Designing a minibinder against a bacterial universal stress protein

The target, a bacterial universal stress protein: MLKILVPIDGSDNSNRALDHLLTLRANGSALDIHLLNVQIPIDSGHARMFVSHDDIESWHRDEGLKALAGARARLDAAGIPYTHHIAVGHVADTIVRFANEHHFDKILMGTHGHGGLLQTLLGSVAKAVLERSPIPVTLVKPDAKG

The starting binder, 77 residues long: PNLEEILEEIRTPFLQGLIVFVGLTEDLVQDWEERQEEEPTEEQLAEAIAFYYNRAYRFFVHQFGREVERILERHNQ

The predicted pose of the binder on its target:
Amino acid sequence: MLKILVPIDGSDNSNRALDHLLTLRANGSALDIHLLNVQIPIDSGHARMFVSHDDIESWHRDEGLKALAGARARLDAAGIPYTHHIAVGHVADTIVRFANEHHFDKILMGTHGHGGLLQTLLGSVAKAVLERSPIPVTLVKPDAKG
Amino acid sequence: PNLEEILEEIRTPFLQGLIVFVGLTEDLVQDWEERQEEEPTEEQLAEAIAFYYNRAYRFFVHQFGREVERILERHNQ
Repeated sequence: MLKILVPIDGSDNSNRALDHLLTLRANGSALDIHLLNVQIPIDSGHARMFVSHDDIESWHRDEGLKALAGARARLDAAGIPYTHHIAVGHVADTIVRFANEHHFDKILMGTHGHGGLLQTLLGSVAKAVLERSPIPVTLVKPDAKG
Repeated sequence: PNLEEILEEIRTPFLQGLIVFVGLTEDLVQDWEERQEEEPTEEQLAEAIAFYYNRAYRFFVHQFGREVERILERHNQ
């Protein structure tokens, strides 16, 4: 069974990576699918001074679930089993560390996000993961420019 | 419920939230800039600033909303 980590940021490009998984599964591959969203930490001296630890944890959890909602709905509709994860940290480092520590066989991710400025940062995350990952990375490119 | 009293109680968490918003945004942008291997272009910097301001703003609105709820609950026996 192939253990696959799919980083999800809620964009159309991360959802397109899921379509690639559907193709692999339709071709008879046995897949252990894990969705991962990485939240940027609310970590500043001012936040620690005025915001409770519980509120910060709730924020990370709620934002992570929002980011995963589209991907989860797509897999649920297809009847495909998966596990989801929400982590907090530097995005590319956390993806690579999570994949390595949990013995994933492959990372499958999109190359670009959707929605203006967020799109730029997603592209740099994919590049960093590709450069740093000790395990295979499959990048799924967006459709041709419209 | 006395709206004037409620608005007065909201003042402190609003100001605290603004302090968090500014400090968090500055810390996030500085951390991003330090992680770049090359000096970022003006376009890259503008995109990062907008991205981190947006994240900090969303957190500010969320946290402030929770503080308002707590204030209203206290006035609502």

The site centres on a stretch of the target from Ile40 to Glu63, where hydrophobic side chains such as Ile42, Phe50, Val51 and Trp59 lie near acidic ones such as Asp55. The binder meets it with two helices. Every structure and every effect on binding here comes from computation, not experiment. Each round starts from the best design so far, and the swaps are always in the binder.

We begin with F59L and R66K, both in the second helix. The binder's Phe59 rests against the target's Ile42, Val51 and Trp59, and its Arg66 forms a salt bridge with the target's Asp55. Would you keep this variant or drop it?

Prediction: drop it; binding suffers badly. The model cannot place the binder with any confidence. Lysine keeps the charge while leucine gives up the ring, so Phe59 is the likelier loss, but this round cannot separate them.

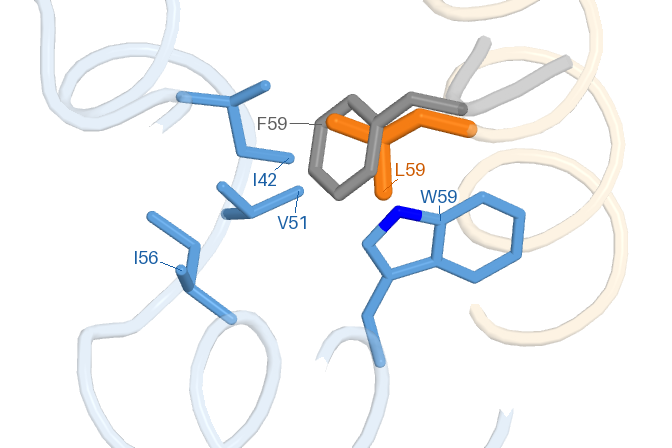
F59L beside the target's Ile42, Val51, Ile56 and Trp59, with the old side chain gray, the new one orange and target residues blue. Throughout, dashed lines are the polar contacts of just the one model drawn; some don't hold up in repeat predictions, and the text doesn't count them.

Next come Q16I and R70E. Gln16, in the first helix, touches the target's Phe50, and Arg70, in the second, pairs with the target's Asp55. Should we expect binding to hold steady or change?

Prediction: it changes for the worse. Ile16 still touches Phe50, but Glu70 finds no stable partner, and the binder's Ile19 and Val20 slip off the target's His46. Putting an acid near Asp55 is a plausible cause, though neither swap is tested alone.

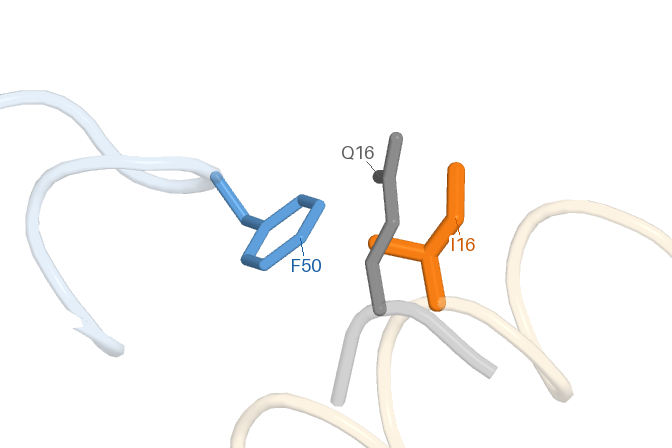
Q16I beside the target's Phe50.

Now take R35F, in the first helix. Arg35 lies against the target's His90 and forms a salt bridge with its Asp93. Can this variant out-bind the best design so far?

Prediction: no, it roughly ties. The binder shifts, and Phe35 settles on the target's Thr120 and Leu121. New hydrophobic contact may offset the lost charge pair. We keep the starting design.

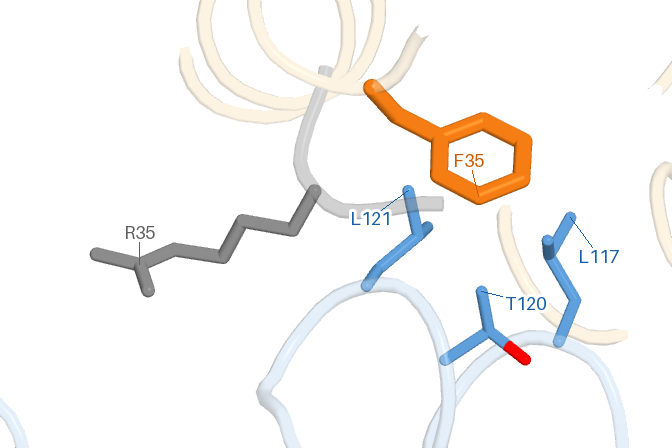
R35F with the target's Leu117, Thr120 and Leu121, the old binder overlaid on the new pose.

Consider E47Q. Glu47, in the second helix, has no consistent contact with the target. Does removing its charge loosen the binder's hold?

Prediction: no, the hold is about the same. Gln47 reaches the target's Leu117, but this contact seems to be worth little, and the swap is set aside.

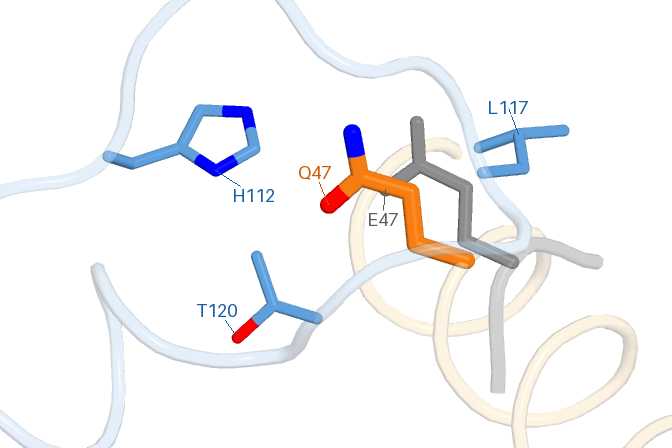
E47Q near the target's His112, Leu117 and Thr120.

Try Q16H with E47A. Again, Gln16 touches the target's Phe50 and Glu47 has no regular partner. Keep the pair or drop it?

Prediction: either way; binding hardly shifts. His16 stays on Phe50, and Ala47 nestles against the target's Leu117, Thr120 and Leu121. Meanwhile, contacts with the target's His46 and Asp93 are lost, so gains and losses may cancel. The starting design stays.

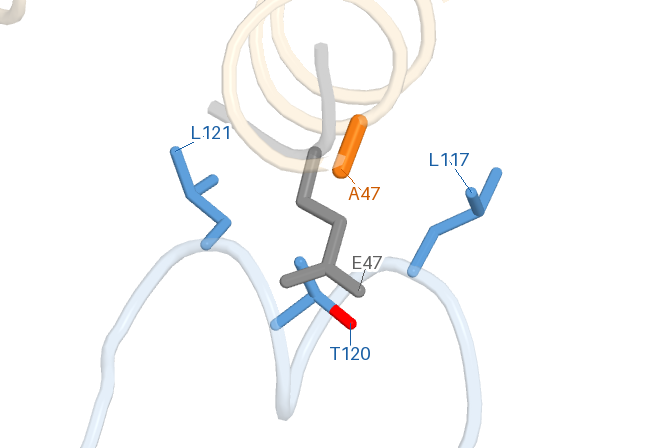
E47A beside the target's Leu117, Thr120 and Leu121.

Turn to H62Y, in the second helix, where His62 leans on the target's Trp59. Will this leave binding intact or change it?

Prediction: it changes for the better. Tyr62 keeps the contact with Trp59, extends to the target's Ser58 and Asp62, and hydrogen-bonds to that aspartate. The larger ring probably covers more of the target helix while bringing its hydroxyl to an acceptor. H62Y is carried forward.

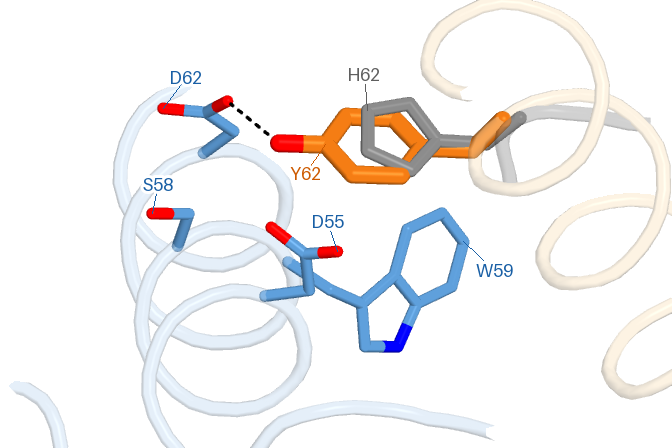
H62Y with the target's Asp55, Ser58, Trp59 and Asp62.

What about F59Y? It adds a hydroxyl to the ring that sits among the target's Ile42, Val51 and Trp59. Can it beat the best design so far?

Prediction: no, it falls far short. No reliable pose emerges, so there are no new contacts to inspect. This hydrophobic pocket may have neither room nor a partner for a hydroxyl. Phe59 stays.

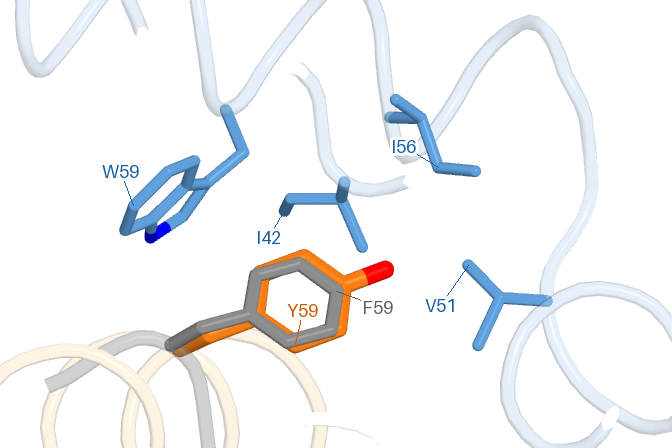
F59Y among the target's Ile42, Val51, Ile56 and Trp59.

D31E lengthens an acid in the first helix, where Asp31 only grazes the target's His90. Does that weaken the hold?

Prediction: no, the hold is essentially unaffected. Glu31 makes no lasting contact, which suggests that little was at stake here. We keep Asp31.

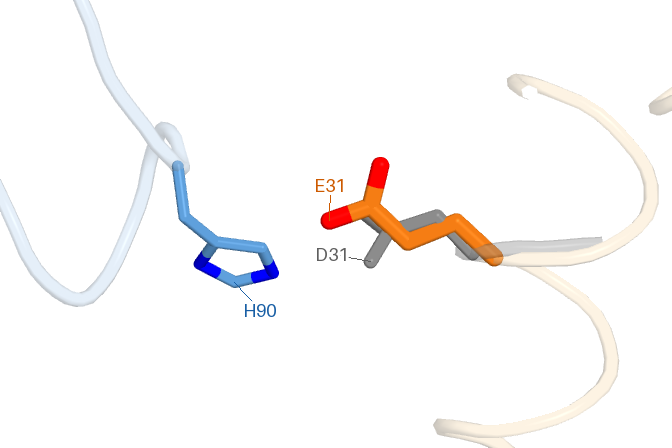
D31E near the target's His90.

Now Y62R. The binder's Tyr62 lies along the target's Ser58, Trp59 and Asp62, hydrogen-bonding to the last. Would you keep an arginine here?

Prediction: drop it; binding suffers greatly. Yet Arg62 forms a salt bridge with Asp62, hydrogen-bonds to Ser58 and still touches Trp59. Elsewhere, the binder's Arg70 loses its salt bridge to the target's Asp55. These contacts do not fully explain so large a fall; perhaps a flexible chain cannot replace a broad, rigid ring.

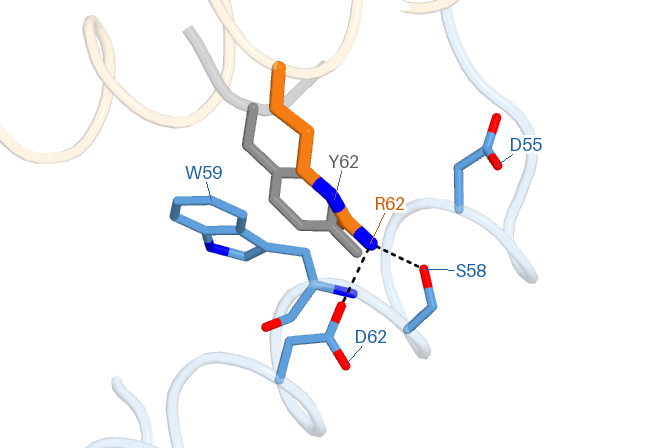
Y62R with the target's Asp55, Ser58, Trp59 and Asp62.

Take R55Y and E67N together, both in the second helix. The binder's Arg55 just brushes the target's Trp59, and its Glu67 sits near the like charge of the target's Asp55. Should we expect a change in binding?

Prediction: yes, for the better. Tyr55 lies against the target's Ile40, Ile42 and Trp59, with hydrogen bonds to Trp59 and the backbone of Ile40. Asn67 has no steady partner, but the repulsion is gone. Better packing, charge relief or both could be responsible, and both swaps are carried forward.

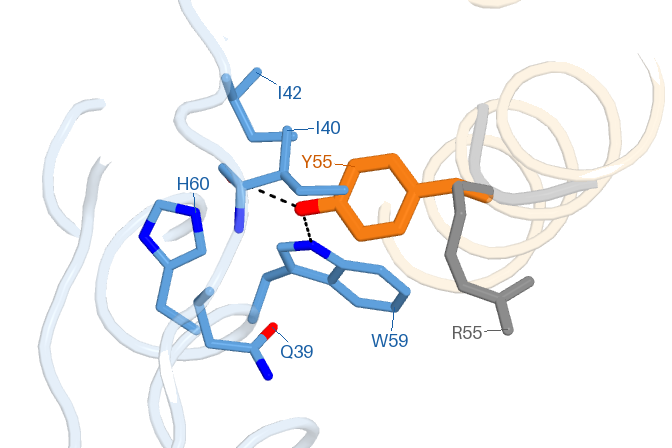
R55Y with the target's Gln39, Ile40, Ile42, Trp59 and His60.

Next is Q63I, in the same helix. Gln63 touches the target's Val51 and Asp55 and hydrogen-bonds to the aspartate. Can the isoleucine variant out-bind the best design so far?

Prediction: yes, it can. Ile63 touches the same residues without the hydrogen bond, and the design improves despite losing some contact with the target's Ile40 and Ser44. A hydrophobic neighbour for Val51 is probably worth more than an exposed hydrogen bond that water can replace. Q63I is carried forward.

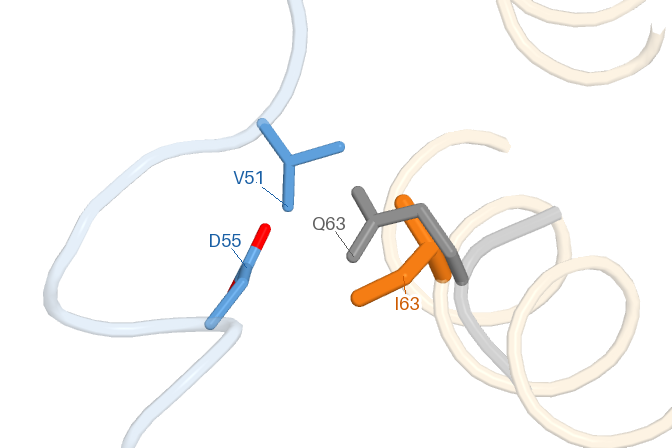
Q63I beside the target's Val51 and Asp55.

In the first helix, Asp27 now hydrogen-bonds to the target's Ser44. Does D27E reduce the binder's hold?

Prediction: no, it stays much the same. Glu27 touches Ser44 without the hydrogen bond, so that bond seems dispensable. We leave Asp27 in place.

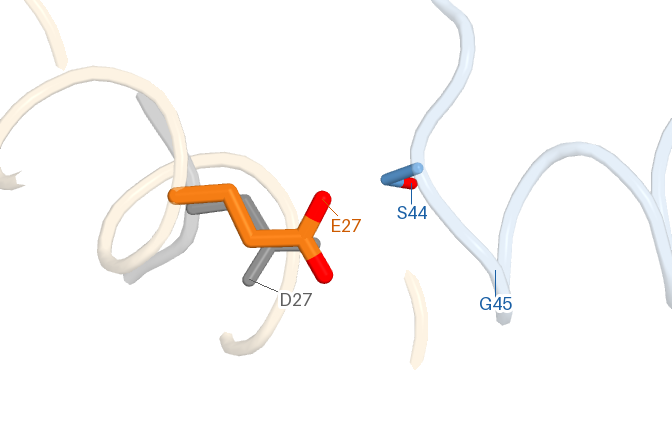
D27E beside the target's Ser44 and Gly45.

E47D shortens the binder's Glu47, which by now rests on the target's Leu117. Keep it or drop it?

Prediction: either way; binding barely moves. Asp47 also touches Leu117. As with glutamine and alanine, the position appears tolerant, and Glu47 stays.

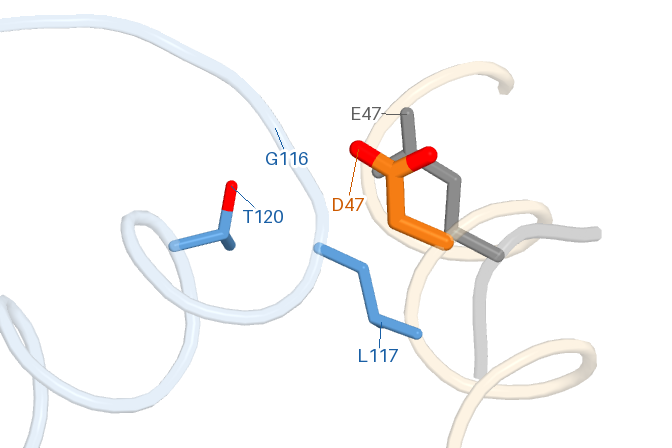
E47D near the target's Gly116, Leu117 and Thr120.

Consider F51S with R58F, both in the second helix. Phe51 contacts the target's Leu118, while Arg58 lies on the target's Trp59 and forms a salt bridge with its Glu63. Will binding survive intact or change?

Prediction: it changes, much for the worse. The binder adopts a different pose, with Ser51 scarcely reaching the target's Ile40 and Pro41. Phe58 now occupies the patch of Ile42, Val51, Ile56 and Trp59 where the binder's Phe59 sat. A competing ring may have pulled the helix out of register, but the lost Phe51 ring or salt bridge could equally be to blame.

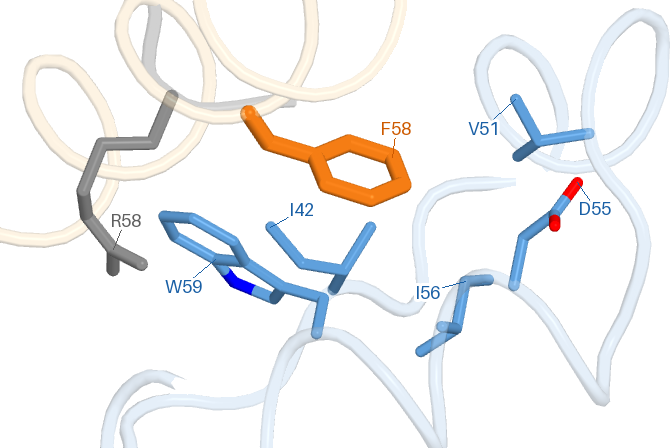
R58F with the target's Ile42, Val51, Asp55, Ile56 and Trp59, the old binder overlaid on the new pose.

Now F59M. The binder's Phe59 currently contacts the target's Ile42, Val51, Ile56 and Trp59. Can methionine do better?

Prediction: no, it falls short. Met59 keeps Ile42 and Trp59 but loses Val51 and Ile56. Taken with the leucine and tyrosine variants, this suggests a pocket that needs both the shape and the nonpolar character of phenylalanine.

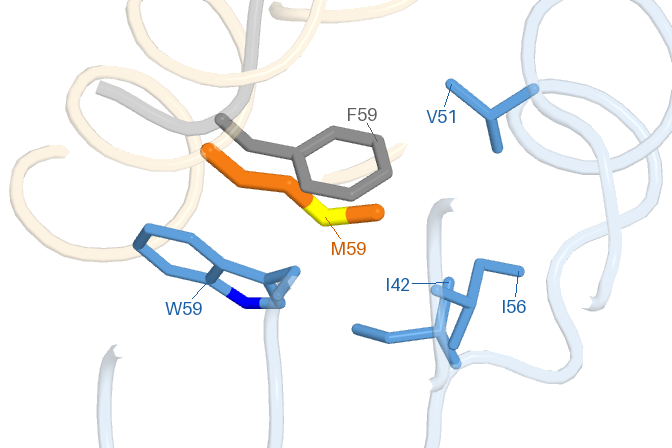
F59M among the target's Ile42, Val51, Ile56 and Trp59.

Take R11L, in the first helix, with L72I, in the second. Neither original residue makes regular contact with the target. Does the pair weaken the hold?

Prediction: no, the hold is about the same. The new residues do not engage the target either, which probably explains the tie. Neither is kept.

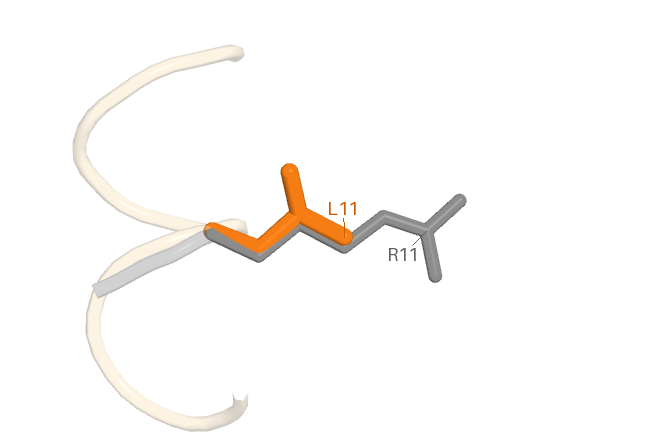
R11L, with no target residue near enough to be drawn.

The best design overall carries R55Y, H62Y, Q63I and E67N. It is predicted to bind far better than the start, with a confidently modelled interface.

Its sequence: PNLEEILEEIRTPFLQGLIVFVGLTEDLVQDWEERQEEEPTEEQLAEAIAFYYNYAYRFFVYIFGRNVERILERHNQ

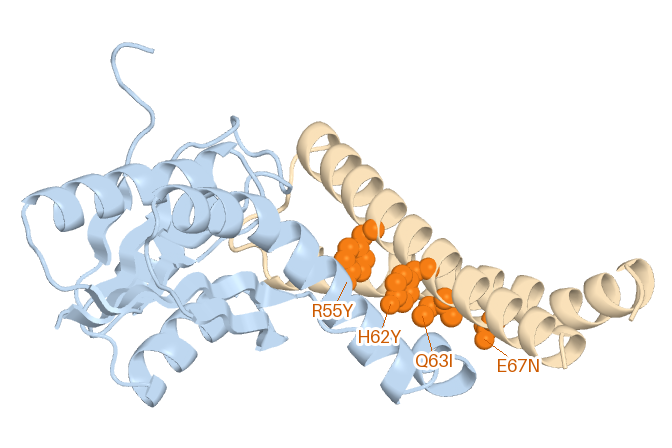
The final complex, with the target pale blue, the binder pale orange and the side chains that differ from the start as orange spheres.

So what does this target want from a binder? The predictions favor a hydrophobic and aromatic face on the second helix. Phenylalanine at binder position 59 fills the pocket of the target's Ile42, Val51, Ile56 and Trp59. Tyrosine at 62 and, on evidence from a paired swap, at 55 combines ring packing around that tryptophan with hydrogen bonds. Isoleucine at 63 suits the target's Val51.

Around this core, the favored design keeps Arg58 facing the target's Glu63, Arg66 and Arg70 facing its Asp55, and a neutral residue at 67, although none of these is tested alone. The first helix covers the target's Ile42, His46 and Phe50 through binder positions 16, 19, 20 and 24, while positions 27, 31, 35 and 47 tolerate the swaps tried. The predictions argue against replacing Phe59, trading Tyr62 for arginine, or combining the loss of Phe51 with a ring at 58, and more tentatively against placing acids near the target's Asp55.